# A nanobody against the terminal strand of CopC

A histidine ends the target chain, and the starting nanobody surrounded it with aromatic rings, a valine and a hydrogen-bonding serine. The target was the copper resistance protein CopC from an unclassified Alteromonas, possibly a single domain of it. All structures and outcomes here were predicted by computation, and none was checked by experiment.

Target sequence: MAIVAGFSQQVLAHVSVTDTTPEDNAMLMASPENVSLTFSKASRVAKLTMKNSQGEKLETDFSPTKEAVVNFTLPISKLNPDTYTVDVTFFGEDGHKMKHSFSFMVH

Starting nanobody: QVQLQESGGGLVQPGGSLRLSCAASGRTDGVLVVSWFRQAPGKEREFVAVAVRSDGKTFYADSVQGRFTVSRDDAKNTVYLQMNSLKPEDTAVYYCAIFDRIGPHRIKAYWGQGTQVTVSS

This is the structural model for those sequences.
Amino acid sequence: MAIVAGFSQQVLAHVSVTDTTPEDNAMLMASPENVSLTFSKASRVAKLTMKNSQGEKLETDFSPTKEAVVNFTLPISKLNPDTYTVDVTFFGEDGHKMKHSFSFMVH
Amino acid sequence: QVQLQESGGGLVQPGGSLRLSCAASGRTDGVLVVSWFRQAPGKEREFVAVAVRSDGKTFYADSVQGRFTVSRDDAKNTVYLQMNSLKPEDTAVYYCAIFDRIGPHRIKAYWGQGTQVTVSS
Repeated sequence: MAIVAGFSQQVLAHVSVTDTTPEDNAMLMASPENVSLTFSKASRVAKLTMKNSQGEKLETDFSPTKEAVVNFTLPISKLNPDTYTVDVTFFGEDGHKMKHSFSFMVH
Repeated sequence: QVQLQESGGGLVQPGGSLRLSCAASGRTDGVLVVSWFRQAPGKEREFVAVAVRSDGKTFYADSVQGRFTVSRDDAKNTVYLQMNSLKPEDTAVYYCAIFDRIGPHRIKAYWGQGTQVTVSS
């Protein structure tokens, strides 16, 4: 019986954000109705925070997703003219925690 | 770090003109846009005009379109707001703002102290 020394190569299932609305660094002339992210693979969104230029967190109706999604959209209330940063924590199917940030300007 | 100083405000009759200046000092390498806002007593701050640094495009609020013009003097690091055909409704404190990229996915707003414009007979 031959002993075969095999190496199983673990495939790291990296999920990335492939698109956001607003786009990172976008200049908007009006408050967006929502923020959204598109993932390279279905992901569970665990946390989303939005802060203004003074670092104050905005109130949102965010809830963690029940299932993995490729597209995540959060309706938001009218934003005053300012800069905003969105920080998102999400998990791939393998349970790996990942983070993404994007910023935009509202005029 | 960017510091802004507005000037050029004052009292003017309806139909008159004023030119506001916004002088920037400090590092301007990451500046994305330069904007003008205004705030009347008891009202929220509102957008007036913006100049995009990368391509020079300008945008205006509907209420000032055709009457106000934003321009730049890059040698002086100064942005101007030419205000023509002024109306009493234009009475406000005018602020310039710079939206500056300070890192990956980070934009910071810098605001001037404001300059008063009063349109009254």

Numbering runs sequentially along each chain rather than following an antibody scheme. Every mutation was in the binder, and each variant was compared with the baseline, the best design up to that point.

## CDR1 and CDR2 around the site

The variant p.Val31Thr changed a CDR1 valine that had no lasting contact with the target. Predicted binding was improved, and Thr31 entered the baseline. The threonine made no lasting contact either, so the interface did not explain the gain; a polar group may simply suit this spot.

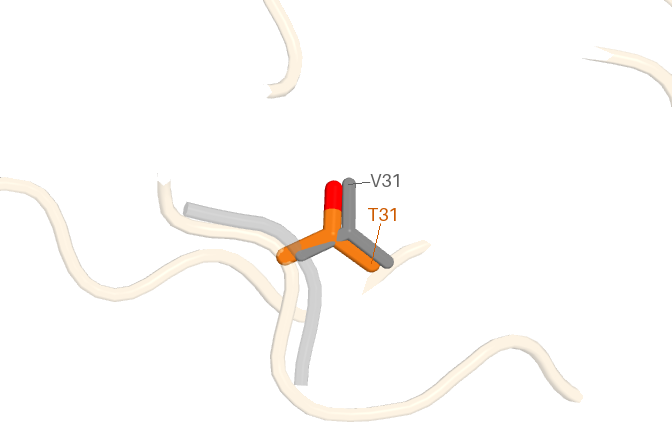
Close-up of p.Val31Thr with no target residue near enough to draw; in the close-ups, old side chains are gray, new ones orange and target residues blue. Dashes in these pictures mark polar contacts in a single prediction; a bond that most other predictions lack is treated as absent in the text.

In CDR2, p.Val50Trp replaced a valine resting against the target's Met27 and its terminal histidine, His107. The modelled interface deteriorated sharply. No reliable binding arrangement emerged, probably because the indole ring needed far more room than the valine had occupied.

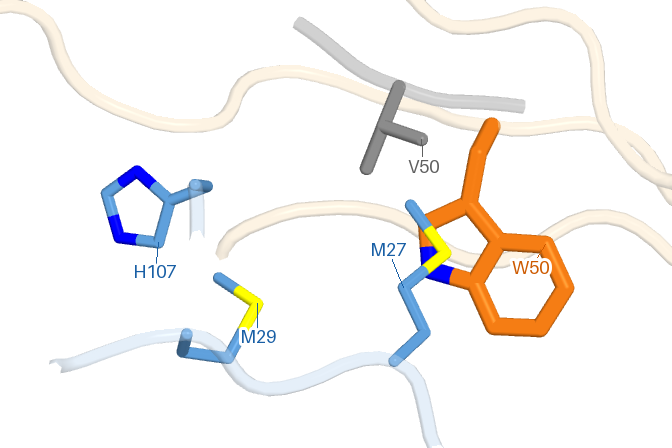
Close-up of p.Val50Trp with target Met27, Met29 and His107.

## CDR3 along the target's strands

Ala109 only grazed target Asp82 and Thr83 when p.Ala109Asp was tried. The result was a large predicted loss. The complex could not be modelled with confidence; added bulk may have crowded the spot, and a carboxylate near target Asp82 could also have been repelled.

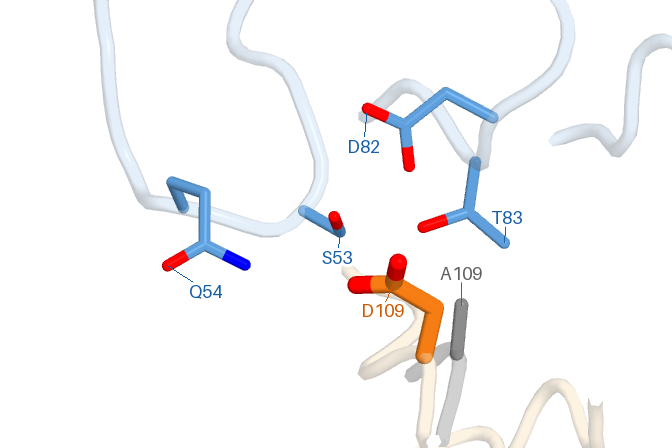
Close-up of p.Ala109Asp, laid onto the earlier design's pose, with target Ser53, Gln54, Asp82 and Thr83.

The mutation p.Ile107Leu moved a branch point in a well-connected binder residue. The isoleucine lay against target Asn25, Thr83, Ser103, Phe104 and Met105, and its backbone hydrogen-bonded to Thr83. This variant outperformed the baseline in silico by a wide margin and replaced it.

Leucine kept the hydrogen bond and the packing on target Thr83, Ser103 and Phe104, but gave up Asn25 and Met105. Elsewhere, binder Glu44 formed a salt bridge with target Lys78, binder Phe99 reached target Asp82, and binder Lys108 hydrogen-bonded to the backbone of target Ser53. Binder Val33 eased away from target Met27. Branching farther from the backbone may have let CDR3 settle better along the strands.

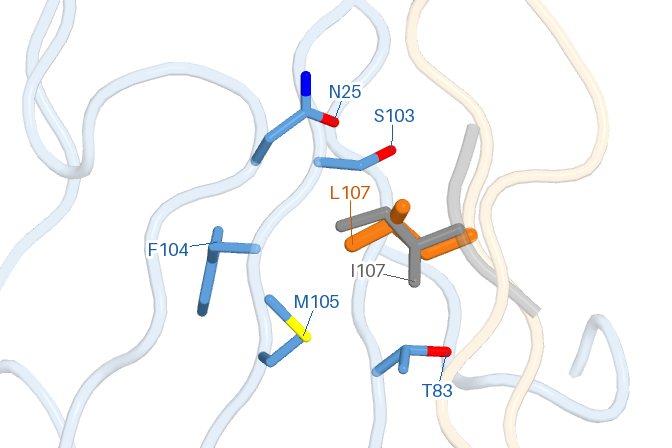
Close-up of p.Ile107Leu with target Asn25, Thr83, Ser103, Phe104 and Met105.

Next, p.Leu107Phe put an aromatic ring where that leucine met target Thr83, Ser103 and Phe104. Predicted binding fell steeply. The variant had no dependable placement on the target, suggesting that shape mattered here more than hydrophobicity alone.

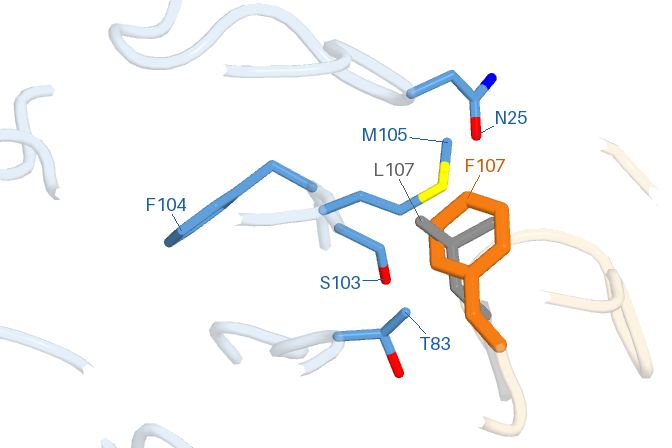
Close-up of p.Leu107Phe with target Asn25, Thr83, Ser103, Phe104 and Met105.

## The loops facing Asn25, Met27 and Met105

In CDR1, p.Val33Leu lengthened a side chain that just brushed target Met27, Met105 and His107. The mutation was expected to reduce affinity greatly. No convincing complex was found, so the light contact probably had not meant spare room.

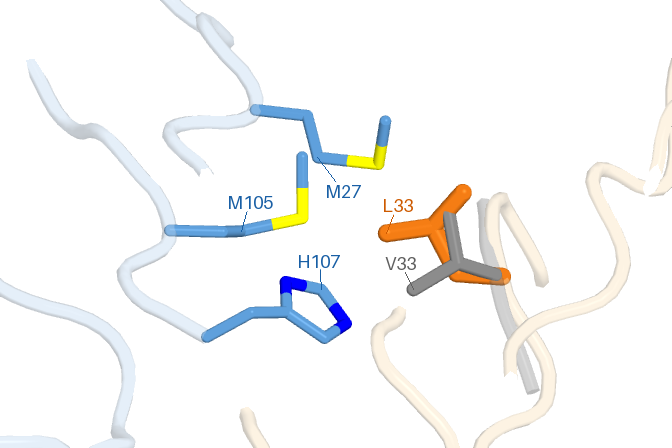
Close-up of p.Val33Leu with target Met27, Met105 and His107.

The CDR3 mutation p.Arg101Ser shortened an arginine that made only glancing contact with target Asn25. It underperformed heavily in silico. Its position on the target became uncertain, which so faint a contact hardly explained; the arginine's reach or charge may have supported the loop.

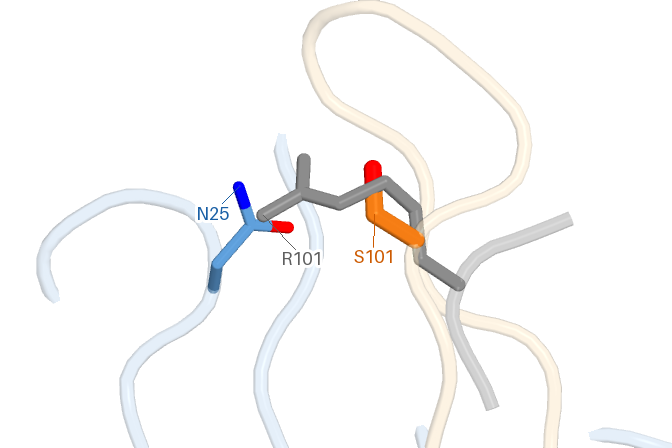
Close-up of p.Arg101Ser with target Asn25.

With p.Val52Ser, a hydroxyl-bearing residue replaced a CDR2 valine that leaned on target Met27. Predicted binding was reduced. Serine held no persistent contact, and a backbone hydrogen bond from binder Ala109 to target Ser53, present in this baseline, disappeared. The methionine likely favored a nonpolar neighbor.

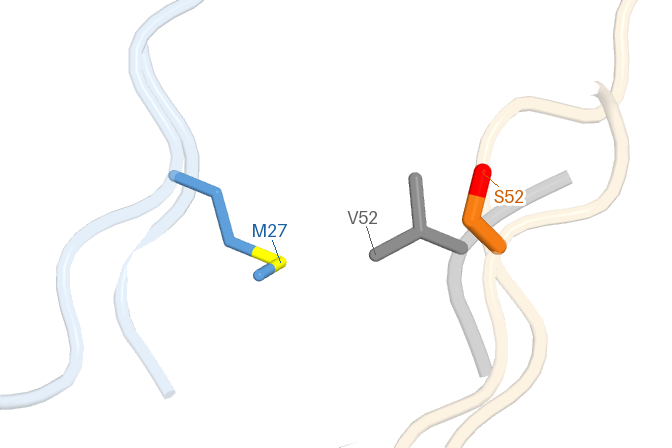
Close-up of p.Val52Ser with target Met27.

Binder Leu32 sat against target Met105, and p.Leu32Phe enlarged it. A large predicted loss followed. Phenylalanine still touched Met105, while binder Leu107 reached that methionine and binder Val33 regained target Met27. The Ala109 bond to target Ser53 was lost, however, so the ring may have shifted the nanobody into a poorer fit.

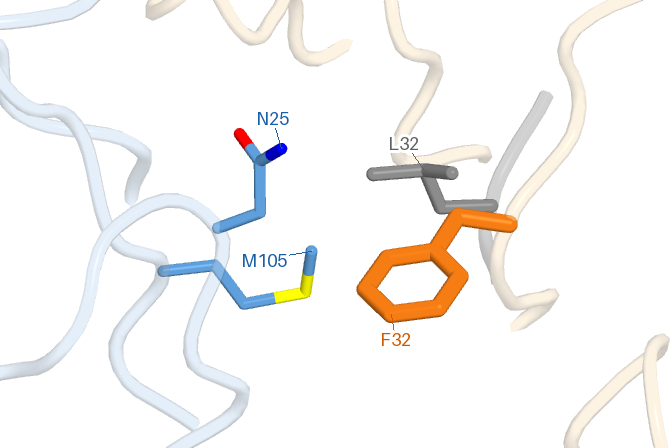
Close-up of p.Leu32Phe with target Asn25 and Met105.

The variant p.Arg101Asn placed an amide where the arginine skimmed target Asn25. The modelled interface deteriorated severely. As with serine, no trustworthy pose was obtained, suggesting that a short, neutral polar group could not stand in for arginine.

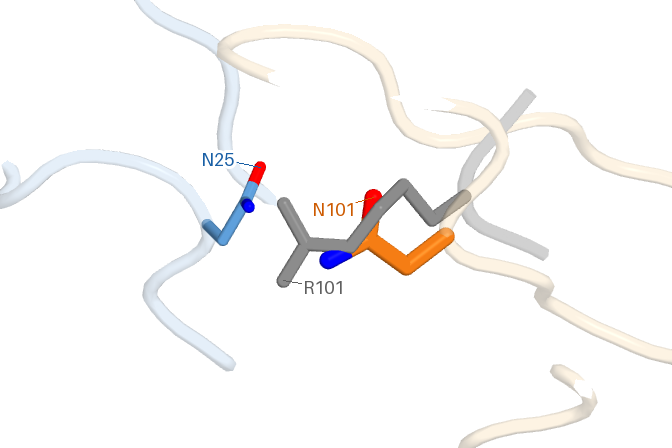
Close-up of p.Arg101Asn with target Asn25.

In p.Val33Ile, the valine at the fringe of target Met27, Met105 and His107 gained one carbon. Predicted binding was much reduced. Isoleucine pressed against both methionines, but binder Val50 lost target His107 and binder Ala109 lost its bond to target Ser53. Together with the leucine result, this suggested that extra volume here pushed other contacts apart.

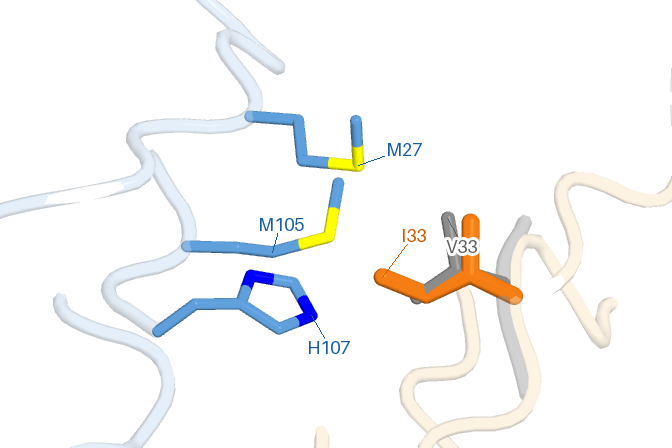
Close-up of p.Val33Ile with target Met27, Met105 and His107.

## The flanks of CDR3

The mutation p.Ala109Leu enlarged the alanine whose backbone hydrogen-bonded to target Ser53. It fell far short of the baseline in silico. Leucine met target Asp82 instead, and binder Val33 returned to target Met27. The binder lost its Glu44 salt bridge to Lys78, its Phe99 contact with Asp82 and its Lys108 bond to Ser53. Since an uncharged replacement also fared badly, size seemed the likelier problem.

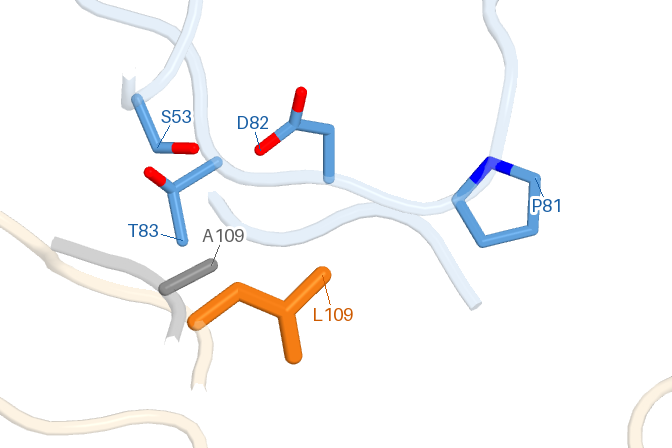
Close-up of p.Ala109Leu with target Ser53, Pro81, Asp82 and Thr83.

A phenol ring came with p.Ala109Tyr, at the same alanine bonded to target Ser53. This was expected to reduce affinity drastically. The binding geometry was left unresolved, consistent with a space too tight for aspartate, leucine or tyrosine.

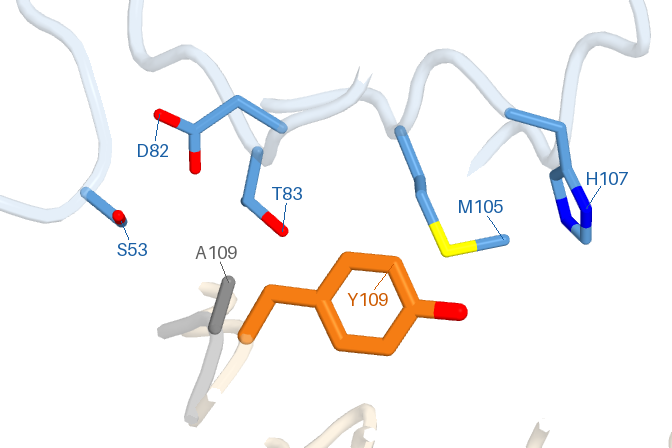
Close-up of p.Ala109Tyr with target Ser53, Asp82, Thr83, Met105 and His107.

On the other flank, p.Asp100Ser removed the charge from a residue with no sustained target contact. The modelled interface improved, and Ser100 joined the baseline. Serine did not engage the target either, but neighboring Arg101 now hydrogen-bonded to target Asn25. Removing the carboxylate may have freed the arginine to turn toward it.

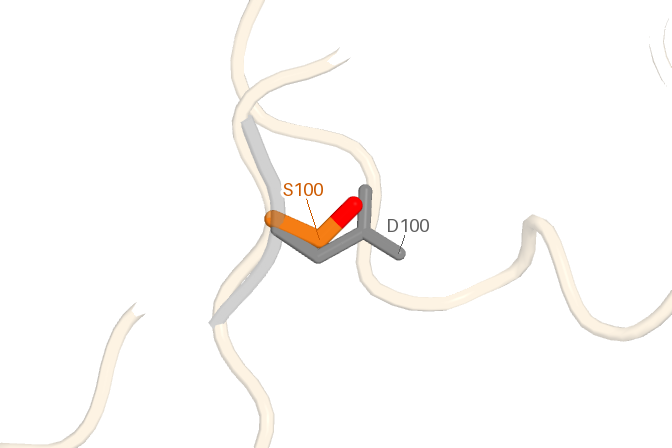
Close-up of p.Asp100Ser, with no target residue near enough to draw.

## CDR1 against Met105

The variant p.Leu32Ala trimmed the leucine lying on target Met105 to a methyl group. Predicted binding dropped markedly. Alanine had no stable contact, and the binder's Arg101 and Ala109 lost their hydrogen bonds to target Asn25 and Ser53. The leucine had probably helped seat the whole nanobody.

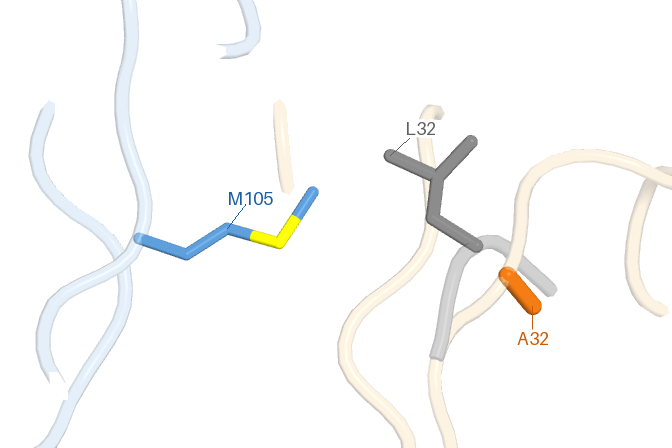
Close-up of p.Leu32Ala with target Met105.

With p.Leu32Asp, a charged group replaced the same leucine beside target Met105. This was a predicted loss, though smaller than with alanine or phenylalanine. Aspartate made no lasting contact, and the same hydrogen bonds vanished. Binder Leu107 reached target Met105 but lost its backbone bond to Thr83. Leucine's size and nonpolar shape seemed to fit best, but the contacts did not explain why aspartate cost less.

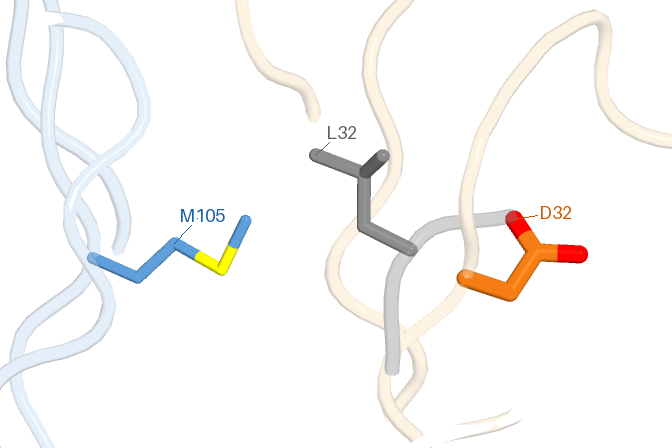
Close-up of p.Leu32Asp with target Met105.

## What the target wants from a binder

The best design carried p.Val31Thr + p.Asp100Ser + p.Ile107Leu. Its interface was modelled with confidence, and its predicted binding was far better than the starting nanobody's.

Final nanobody: QVQLQESGGGLVQPGGSLRLSCAASGRTDGTLVVSWFRQAPGKEREFVAVAVRSDGKTFYADSVQGRFTVSRDDAKNTVYLQMNSLKPEDTAVYYCAIFSRIGPHRLKAYWGQGTQVTVSS

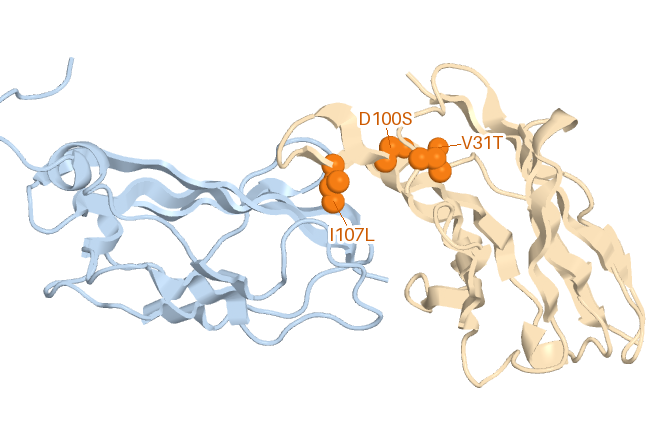
The whole final complex, with the target pale blue, the binder pale orange and side chains that differ from the start as orange spheres.

The predictions favored nonpolar cover for the target's methionines: binder Leu32 on Met105, Val50, Val52 and Phe59 on Met27, and Phe47 on Met29. Target His107 was enclosed by binder Phe37, Phe47, Val50 and Phe99 and hydrogen-bonded to binder Ser35. Serine 35 and these aromatic residues were never varied, so their importance was inferred from contacts alone.

In CDR3, the models preferred leucine at binder position 107, against the target's strands, and arginine at 101, facing target Asn25. Binder His105 hydrogen-bonded to target Asp24, Ser101 and Ser103, binder Arg106 paired with target Asp87, and binder Lys108 and Ala109 held target Ser53. Away from direct contact, small neutral polar residues were favored at binder positions 31 and 100.

The predictions argued against added bulk at binder positions 33, 50 and 109, aromatic rings at 32 and 107, small or polar residues at 32, serine at 52, and short neutral replacements for Arg101. Preserving the fit of the whole interface appeared to matter more than adding local contacts.